# Designing a minibinder against an Actinocrinis cold shock domain protein

Target, a cold shock domain-containing protein from Actinocrinis: MSTTGTVKWFNGSKHYGFIAPDGGGRDVFVHRSALRHSGLAELQDGARVSFDLTQDAEHAFAANLVLLEAQADTKAPAETEAQAETGAHANV

Starting binder: SNEEKALKEVIRELLKLLKKPPYNKDSIRRVLRKHRKRLEKFDKDDVAEIILSAIASVFQKNGLSREQFEKAADIIDDVIEEIFKEIKKEKKN

The two are predicted to dock like this:
Amino acid sequence: MSTTGTVKWFNGSKHYGFIAPDGGGRDVFVHRSALRHSGLAELQDGARVSFDLTQDAEHAFAANLVLLEAQADTKAPAETEAQAETGAHANV
Amino acid sequence: SNEEKALKEVIRELLKLLKKPPYNKDSIRRVLRKHRKRLEKFDKDDVAEIILSAIASVFQKNGLSREQFEKAADIIDDVIEEIFKEIKKEKKN
């Protein structure tokens, strides 16, 4: 079952955290083992993610977690500096 | 998952120990060592994920705080690491 949500918090020192699912309901536990195939060591608070919800009557957790920005994986961190600094460097 | 089914009994025994603080590390160690043959079938991180997620669900349902969960999780993770270190040592011998 594939679900989307937003990382509520992730403790990098302890290697776990919780995701707020888009549909509402209880926060979903995530451990670093769910990040194994994404190449991620940790998650940033507020990151947008897709995951398989593993659930039974007694517990629920995220598996096979992928960053949603990975679908446009070359975009966010690099562009901010280029746009802000271009006016200072190149024009004058 | 197969890990969830195999570890179900371990989780039940741990939850009995975690009904009220303070959490007894020696009791937790005894439970986890009793089930060592079940644990060694799986990766350490997968065992930790399944056990801690089950504990988290019960703590959330019972209204226990993030801080209280982290106290229990720290003890459980420490014992799991201890047991898996012993498993690695024995496989070398």

Every structure here is modelled, and every outcome is a prediction from a computed interface score, not a measurement.

1. How does the binder variant D45E+E49D+A56T+K61L compare with the starting design, our first reference? Prediction: a loss. In the reference, binder helix 3 uses D45 for a salt bridge to target R32, E49 to meet target H31 and hydrogen bond to S33, and A56 to cover target F18. The variant cannot be placed reliably. Both acids keep their charge, so their reach may matter, though the other mutations could equally be responsible.

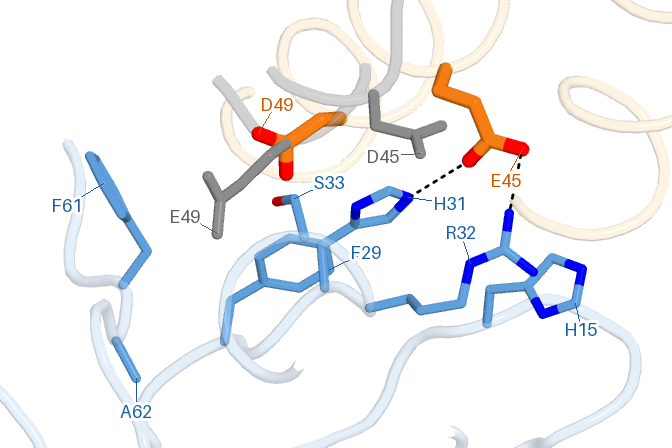
E49D and D45E near target H31, R32 and S33, with old side chains gray, new ones orange and target residues blue. Here and below, any dashes link polar atoms that lie close in one sampled model; some don't hold up in repeat predictions, and the text doesn't count them.

2. What does E49Y+R66K do? Prediction: the modelled interaction gets weaker. Tyrosine puts a bulky ring where binder E49 accepts a hydrogen bond from target S33. In helix 4, lysine replaces the arginine lying against target W9, removing a flat charged group well suited to tryptophan. With no dependable model of the complex, either explanation is tentative.

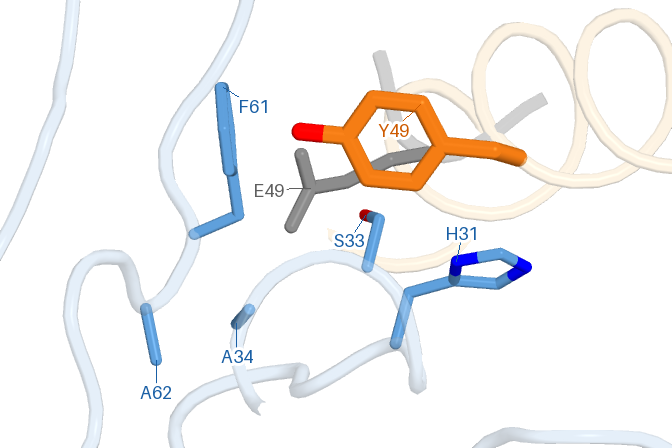
E49Y beside target H31, S33 and F61.

3. How does L52F+A73E fare? Prediction: a large loss. Binder L52 rests on target F29, while binder A73 just grazes target Y16. A larger ring and a new charge may fit poorly against this aromatic surface, but the variant's position is too uncertain to tell.

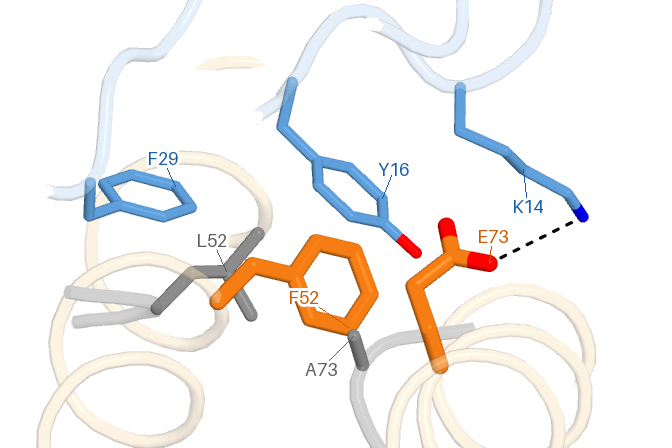
A73E and L52F with target K14, Y16 and F29.

4. What follows from S53W+S57I+K61E, all in helix 3? Prediction: the calculation disfavors it. Binder S53 sits against target F29 and F61, where tryptophan may lack room. Isoleucine cannot make binder S57's hydrogen bond to the target A60 backbone, and K61E reverses a charge near target R26. No trustworthy arrangement emerges to separate these effects.

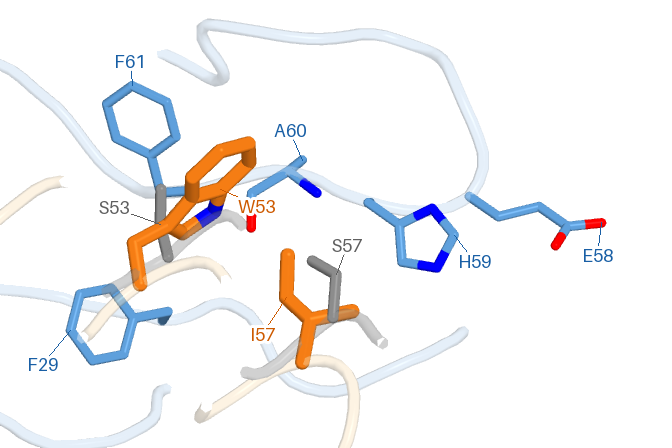
S53W and S57I near target F29, H59, A60 and F61.

5. Where does A48V+L52V+R66F+E70I stand? Prediction: it is far inferior by the score. Binder L52 is shortened at target F29, and A48 is enlarged beside target H31. Two charged binder residues near target W9, R66 and E70, become hydrophobic. The model finds no convincing fit, suggesting that hydrophobicity alone does not satisfy this aromatic patch.

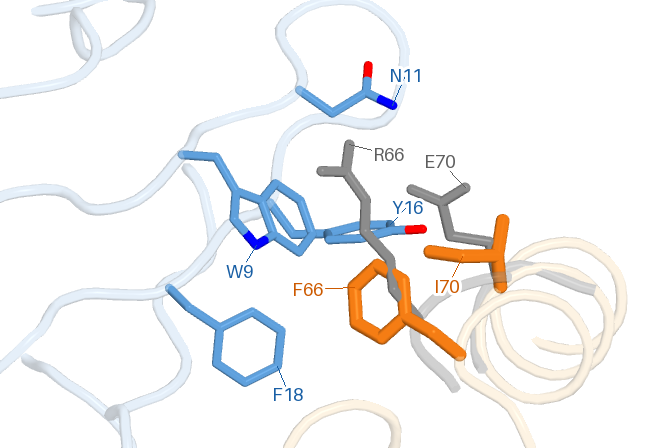
R66F and E70I near target W9, N11 and Y16, with the variant laid onto the earlier design's pose.

6. What happens with S53Y+Q60Y+F69M? Prediction: a loss. Tyrosines replace the small binder serine at target F29 and F61 and the glutamine alongside target R26. Methionine removes the binder ring that meets target Y16 and F29. Crowding and lost aromatic packing are both plausible, although the new contacts remain unresolved.

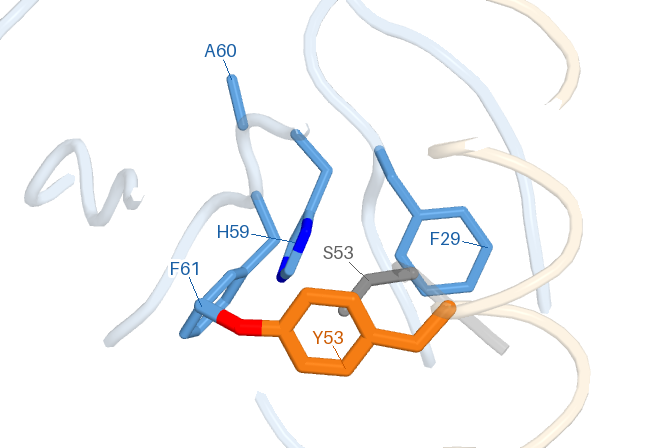
S53Y among target F29, H59, A60 and F61.

7. How does E4Q+S57V compare? Prediction: a gain, making this variant the reference. In helix 1, binder E4 lies close to the similarly negative target D56, whereas Q4 hydrogen bonds to it. Binder V57 gives up serine's bond to the target A60 backbone but stays against target H59. Relief of repulsion is a likely contributor, though neither mutation is tested alone.

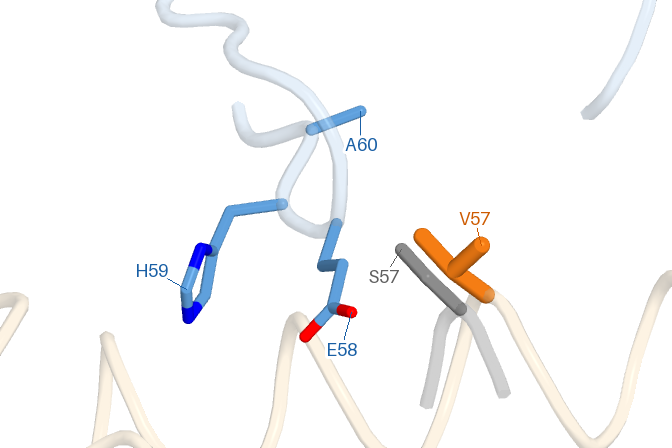
S57V beside target E58, H59 and A60.

8. What is the effect of D45M+L52I+A54I+E70Q? Prediction: the modelled interaction gets much weaker. Methionine cannot keep binder D45's salt bridge with target R32. Branched isoleucines arrive at positions facing target F29 and H59, and binder E70, which meets target W9 and Y16 and hydrogen bonds to N11, loses its charge. The variant has no reliable placement, so the cause stays open.

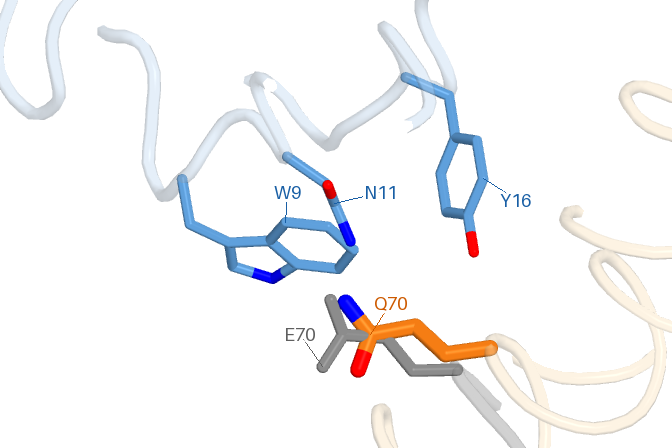
E70Q with target W9, N11 and Y16.

9. What about Q4I+I11V+I76V+E81K? Prediction: the calculation favors it, and it becomes the reference. Binder position 4 trades its hydrogen bond with target D56 for packing against target F61, a natural partner for isoleucine. The shorter binder V11 now only brushes target H59, and positions 76 and 81 have no lasting target contact. The new hydrophobic contact may explain the result, but the credit belongs to the set.

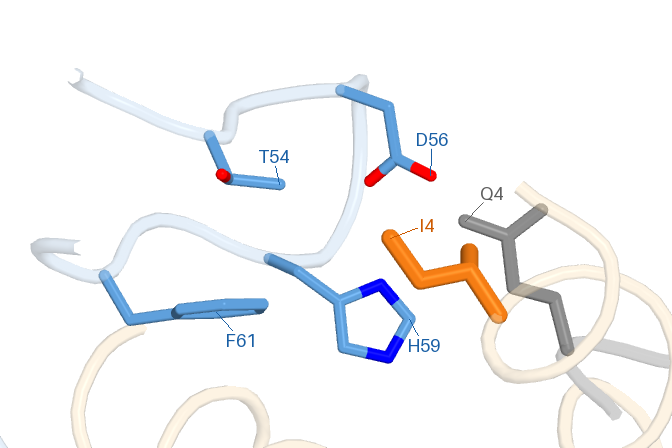
Q4I near target T54, D56, H59 and F61.

10. How does I4Y+K8G turn out? Prediction: it is inferior by the score. Binder Y4 still meets target F61 and also reaches T54, while position 8 only skims target E58 before and after. These contacts do not explain the result. Glycine may loosen helix 1.

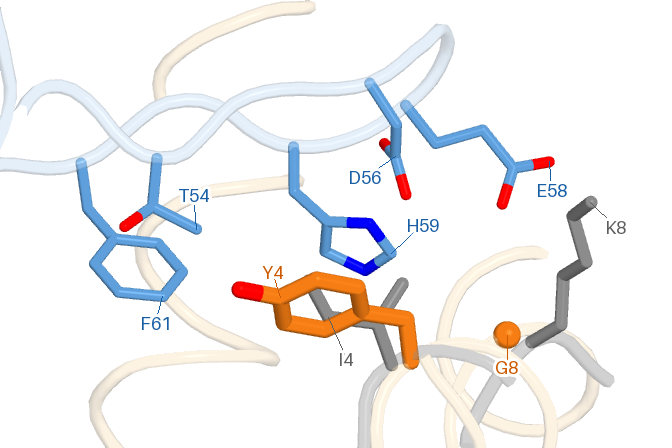
I4Y and K8G with target T54, E58 and F61.

11. What does D46V+L52Y bring? Prediction: a large loss. Binder Y52 keeps leucine's partners, target Y16 and F29, but V46 loses the salt bridge to target R36. Binder D43's bridge to the same arginine also disappears. Stripping that positive charge of these partners probably hurts, though the tyrosine may contribute.

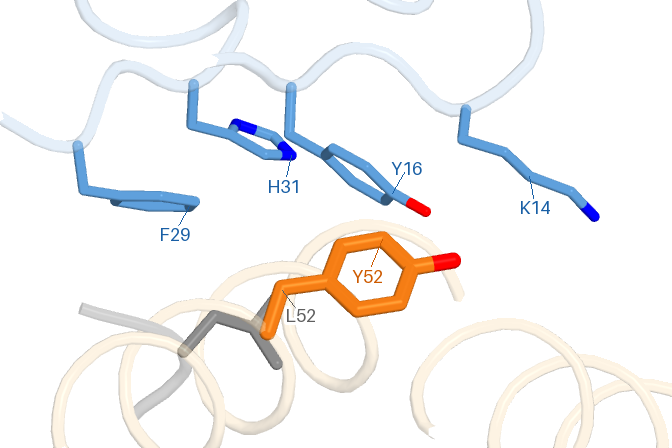
L52Y beside target Y16, F29 and H31.

12. Where does K8R+I50V+K61R land? Prediction: the modelled interaction gets stronger, and this is the new reference. Binder K8 hardly reaches target E58, but R8 forms salt bridges with both target D56 and E58. Binder R61 hydrogen bonds to the target A57 backbone, while V50 gives up isoleucine's packing on target F61. Arginine's reach and multiple hydrogen bond donors appear to suit this acidic loop region, although no mutation is isolated.

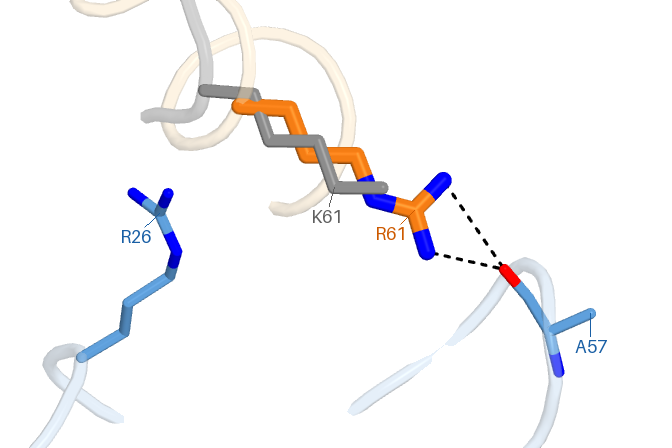
K61R with target R26 and A57.

13. How does the calculation treat Q60L+F69Q+E70D? Prediction: it strongly disfavors the variant. Leucine lacks the amide with which binder Q60 bonds to the target D27 backbone. F69Q removes a ring nestled among target Y16, F18 and F29, and E70D shortens a side chain lying against target W9 and Y16. Any of these could matter, and the resulting complex is too uncertain to read.

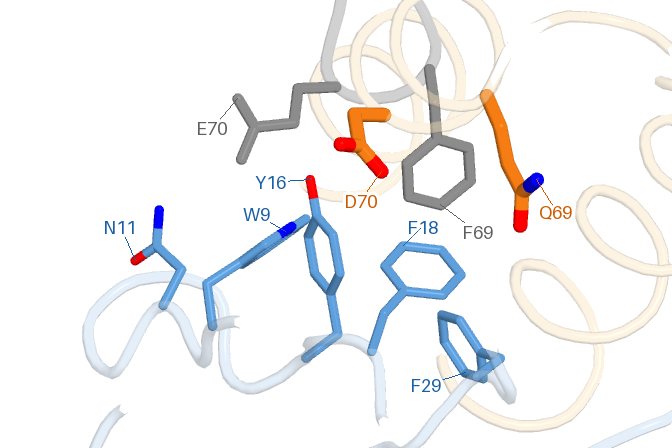
E70D and F69Q near target W9, Y16, F18 and F29.

14. What comes of R12H+E49R+S53T+F69N? Prediction: a large loss. The binder shifts, and H12 lacks arginine's salt bridge to target E58. Binder R49 hydrogen bonds to target H31, but positions 4, 49 and 53 all lose target F61. Binder N69 meets target W9 and Y16 while leaving F18 and F29. The new polar contacts seem a poor exchange for the lost packing and charge pairing.

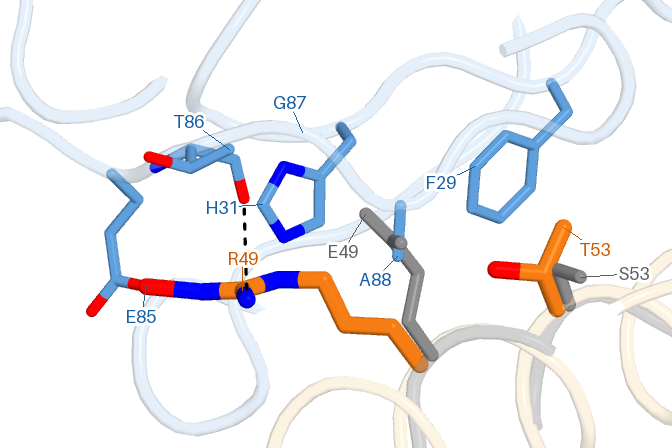
E49R and S53T near target F29 and H31, with the old binder laid onto the new pose.

15. How does N2Y+I75V fare? Prediction: essentially no change, so the reference stays. Neither binder position, in helices 1 and 4 respectively, holds a steady contact with the target before or after, which fits the outcome.

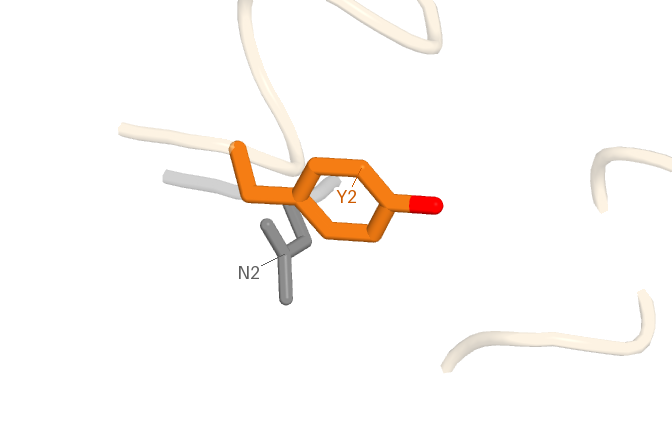
N2Y, with no target residue close enough to draw.

16. What does L14V+S27A do? Prediction: it is about level by the score, and is not carried forward. These binder positions in helices 1 and 2 do not consistently engage the target. Binder R12 gains some packing against target E58, without evident benefit.

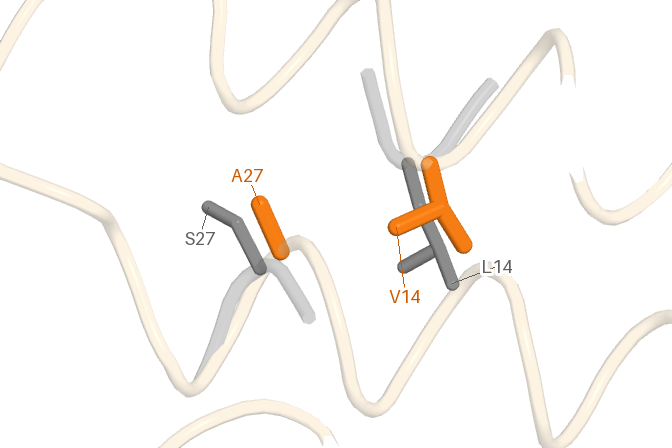
L14V and S27A, with no target residue within drawing range.

17. What happens with L52M+S53L? Prediction: the modelled interaction gets much weaker. Binder M52 retains target Y16 and F29, and L53 adds target H59 to serine's partners. However, the binder moves, losing the salt bridges from its R8 and R12 to target E58 and from its D43 to target R36. Extra bulk at the centre may push the edges out of register.

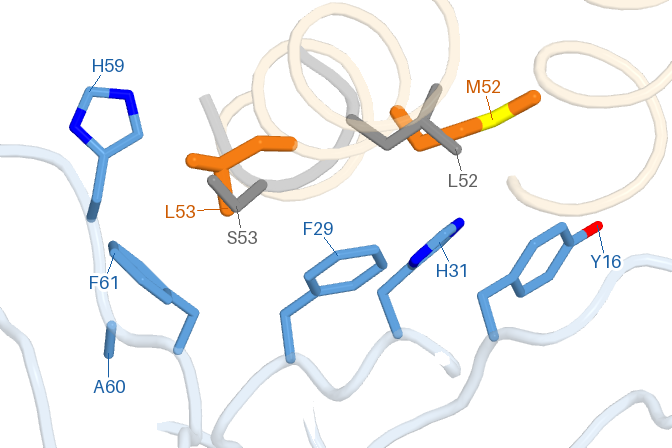
S53L and L52M among target Y16, F29, H59 and F61.

18. How does D46E+E49A+L52I+A56G compare? Prediction: it is far inferior by the score. Binder E46 keeps its charge yet loses the bridge to target R36, suggesting that geometry matters too. Binder A49 gives up target H31 and S33, I52 loses target Y16, and G56 scarcely reaches target F18. Contacts gained by binder Q60, F69 and E70 apparently cannot offset the thinner packing along helix 3.

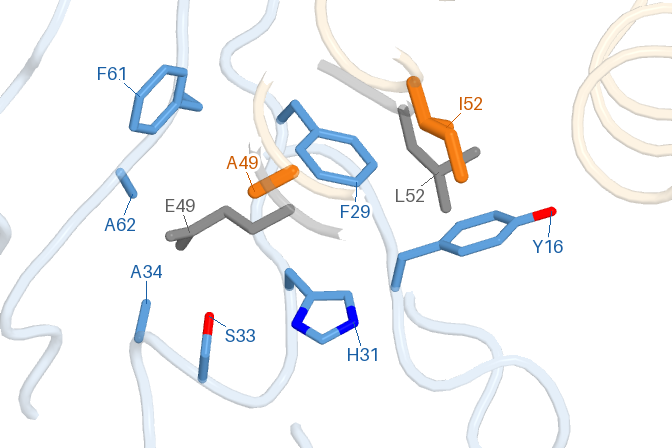
E49A and L52I near target Y16, F29, H31 and S33.

19. What is the effect of the binder mutations R36K+E67K+I75V? Prediction: neither a clear gain nor a clear loss, and the reference is kept. These positions in helices 2 and 4 make no persistent target contact, which probably explains why even a charge reversal is tolerated.

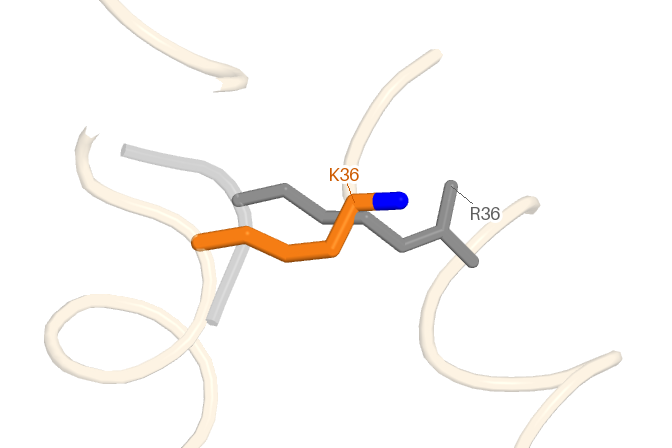
Binder R36K, with no target residue near enough to show.

The best design is variant 12, a large predicted gain over the start. It accumulates the mutations of variants 7, 9 and 12, amounting to E4I+K8R+I11V+I50V+S57V+K61R+I76V+E81K.

Final binder: SNEIKALREVVRELLKLLKKPPYNKDSIRRVLRKHRKRLEKFDKDDVAEVILSAIAVVFQRNGLSREQFEKAADIVDDVIKEIFKEIKKEKKN

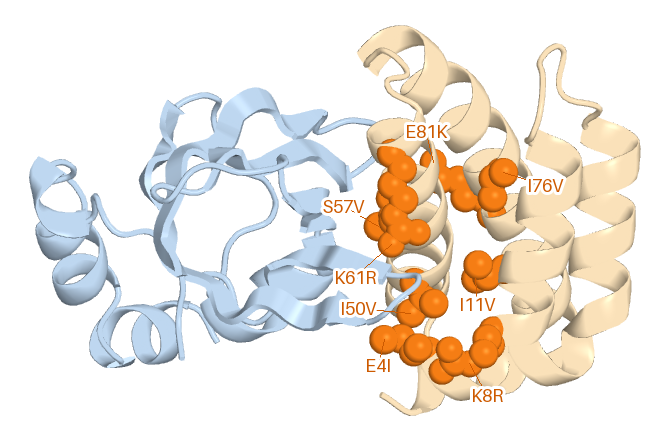
The final complex, with the target pale blue, the binder pale orange and side chains that differ from the start as orange spheres.

What does this target want from a binder? Because the mutations come in groups, the preferences at single positions are inferences. The predictions favor close coverage of the target's aromatic strands by binder helices 3 and 4: leucine at 52 against target Y16 and F29, a small serine at 53 against target F29 and F61, alanine at 56 over target F18, and phenylalanine at 69 among target Y16, F18 and F29. Around this centre, they favor keeping binder E49 at target H31, Q60 at target R26 and D27, and R66 and E70 at target W9.

At the edges, the predictions favor complementary charge. Binder aspartates 43, 45 and 46 pair with target R32 and R36, while binder arginines 8 and 12 serve the acidic patch of target D56 and E58. Nearby, the favored design has medium-sized hydrophobic residues, I4 and V57, against target F61 and H59, and a hydrogen bond donor, R61, at the target A57 backbone.

The calculations argue against enlarging binder position 53, replacing L52 or F69, altering the acids at 45, 46, 49 and 70, or leaving a negative charge beside target D56. They offer little reward for changes made only away from the interface, and they disfavor variants that add central contacts while breaking the surrounding salt bridges.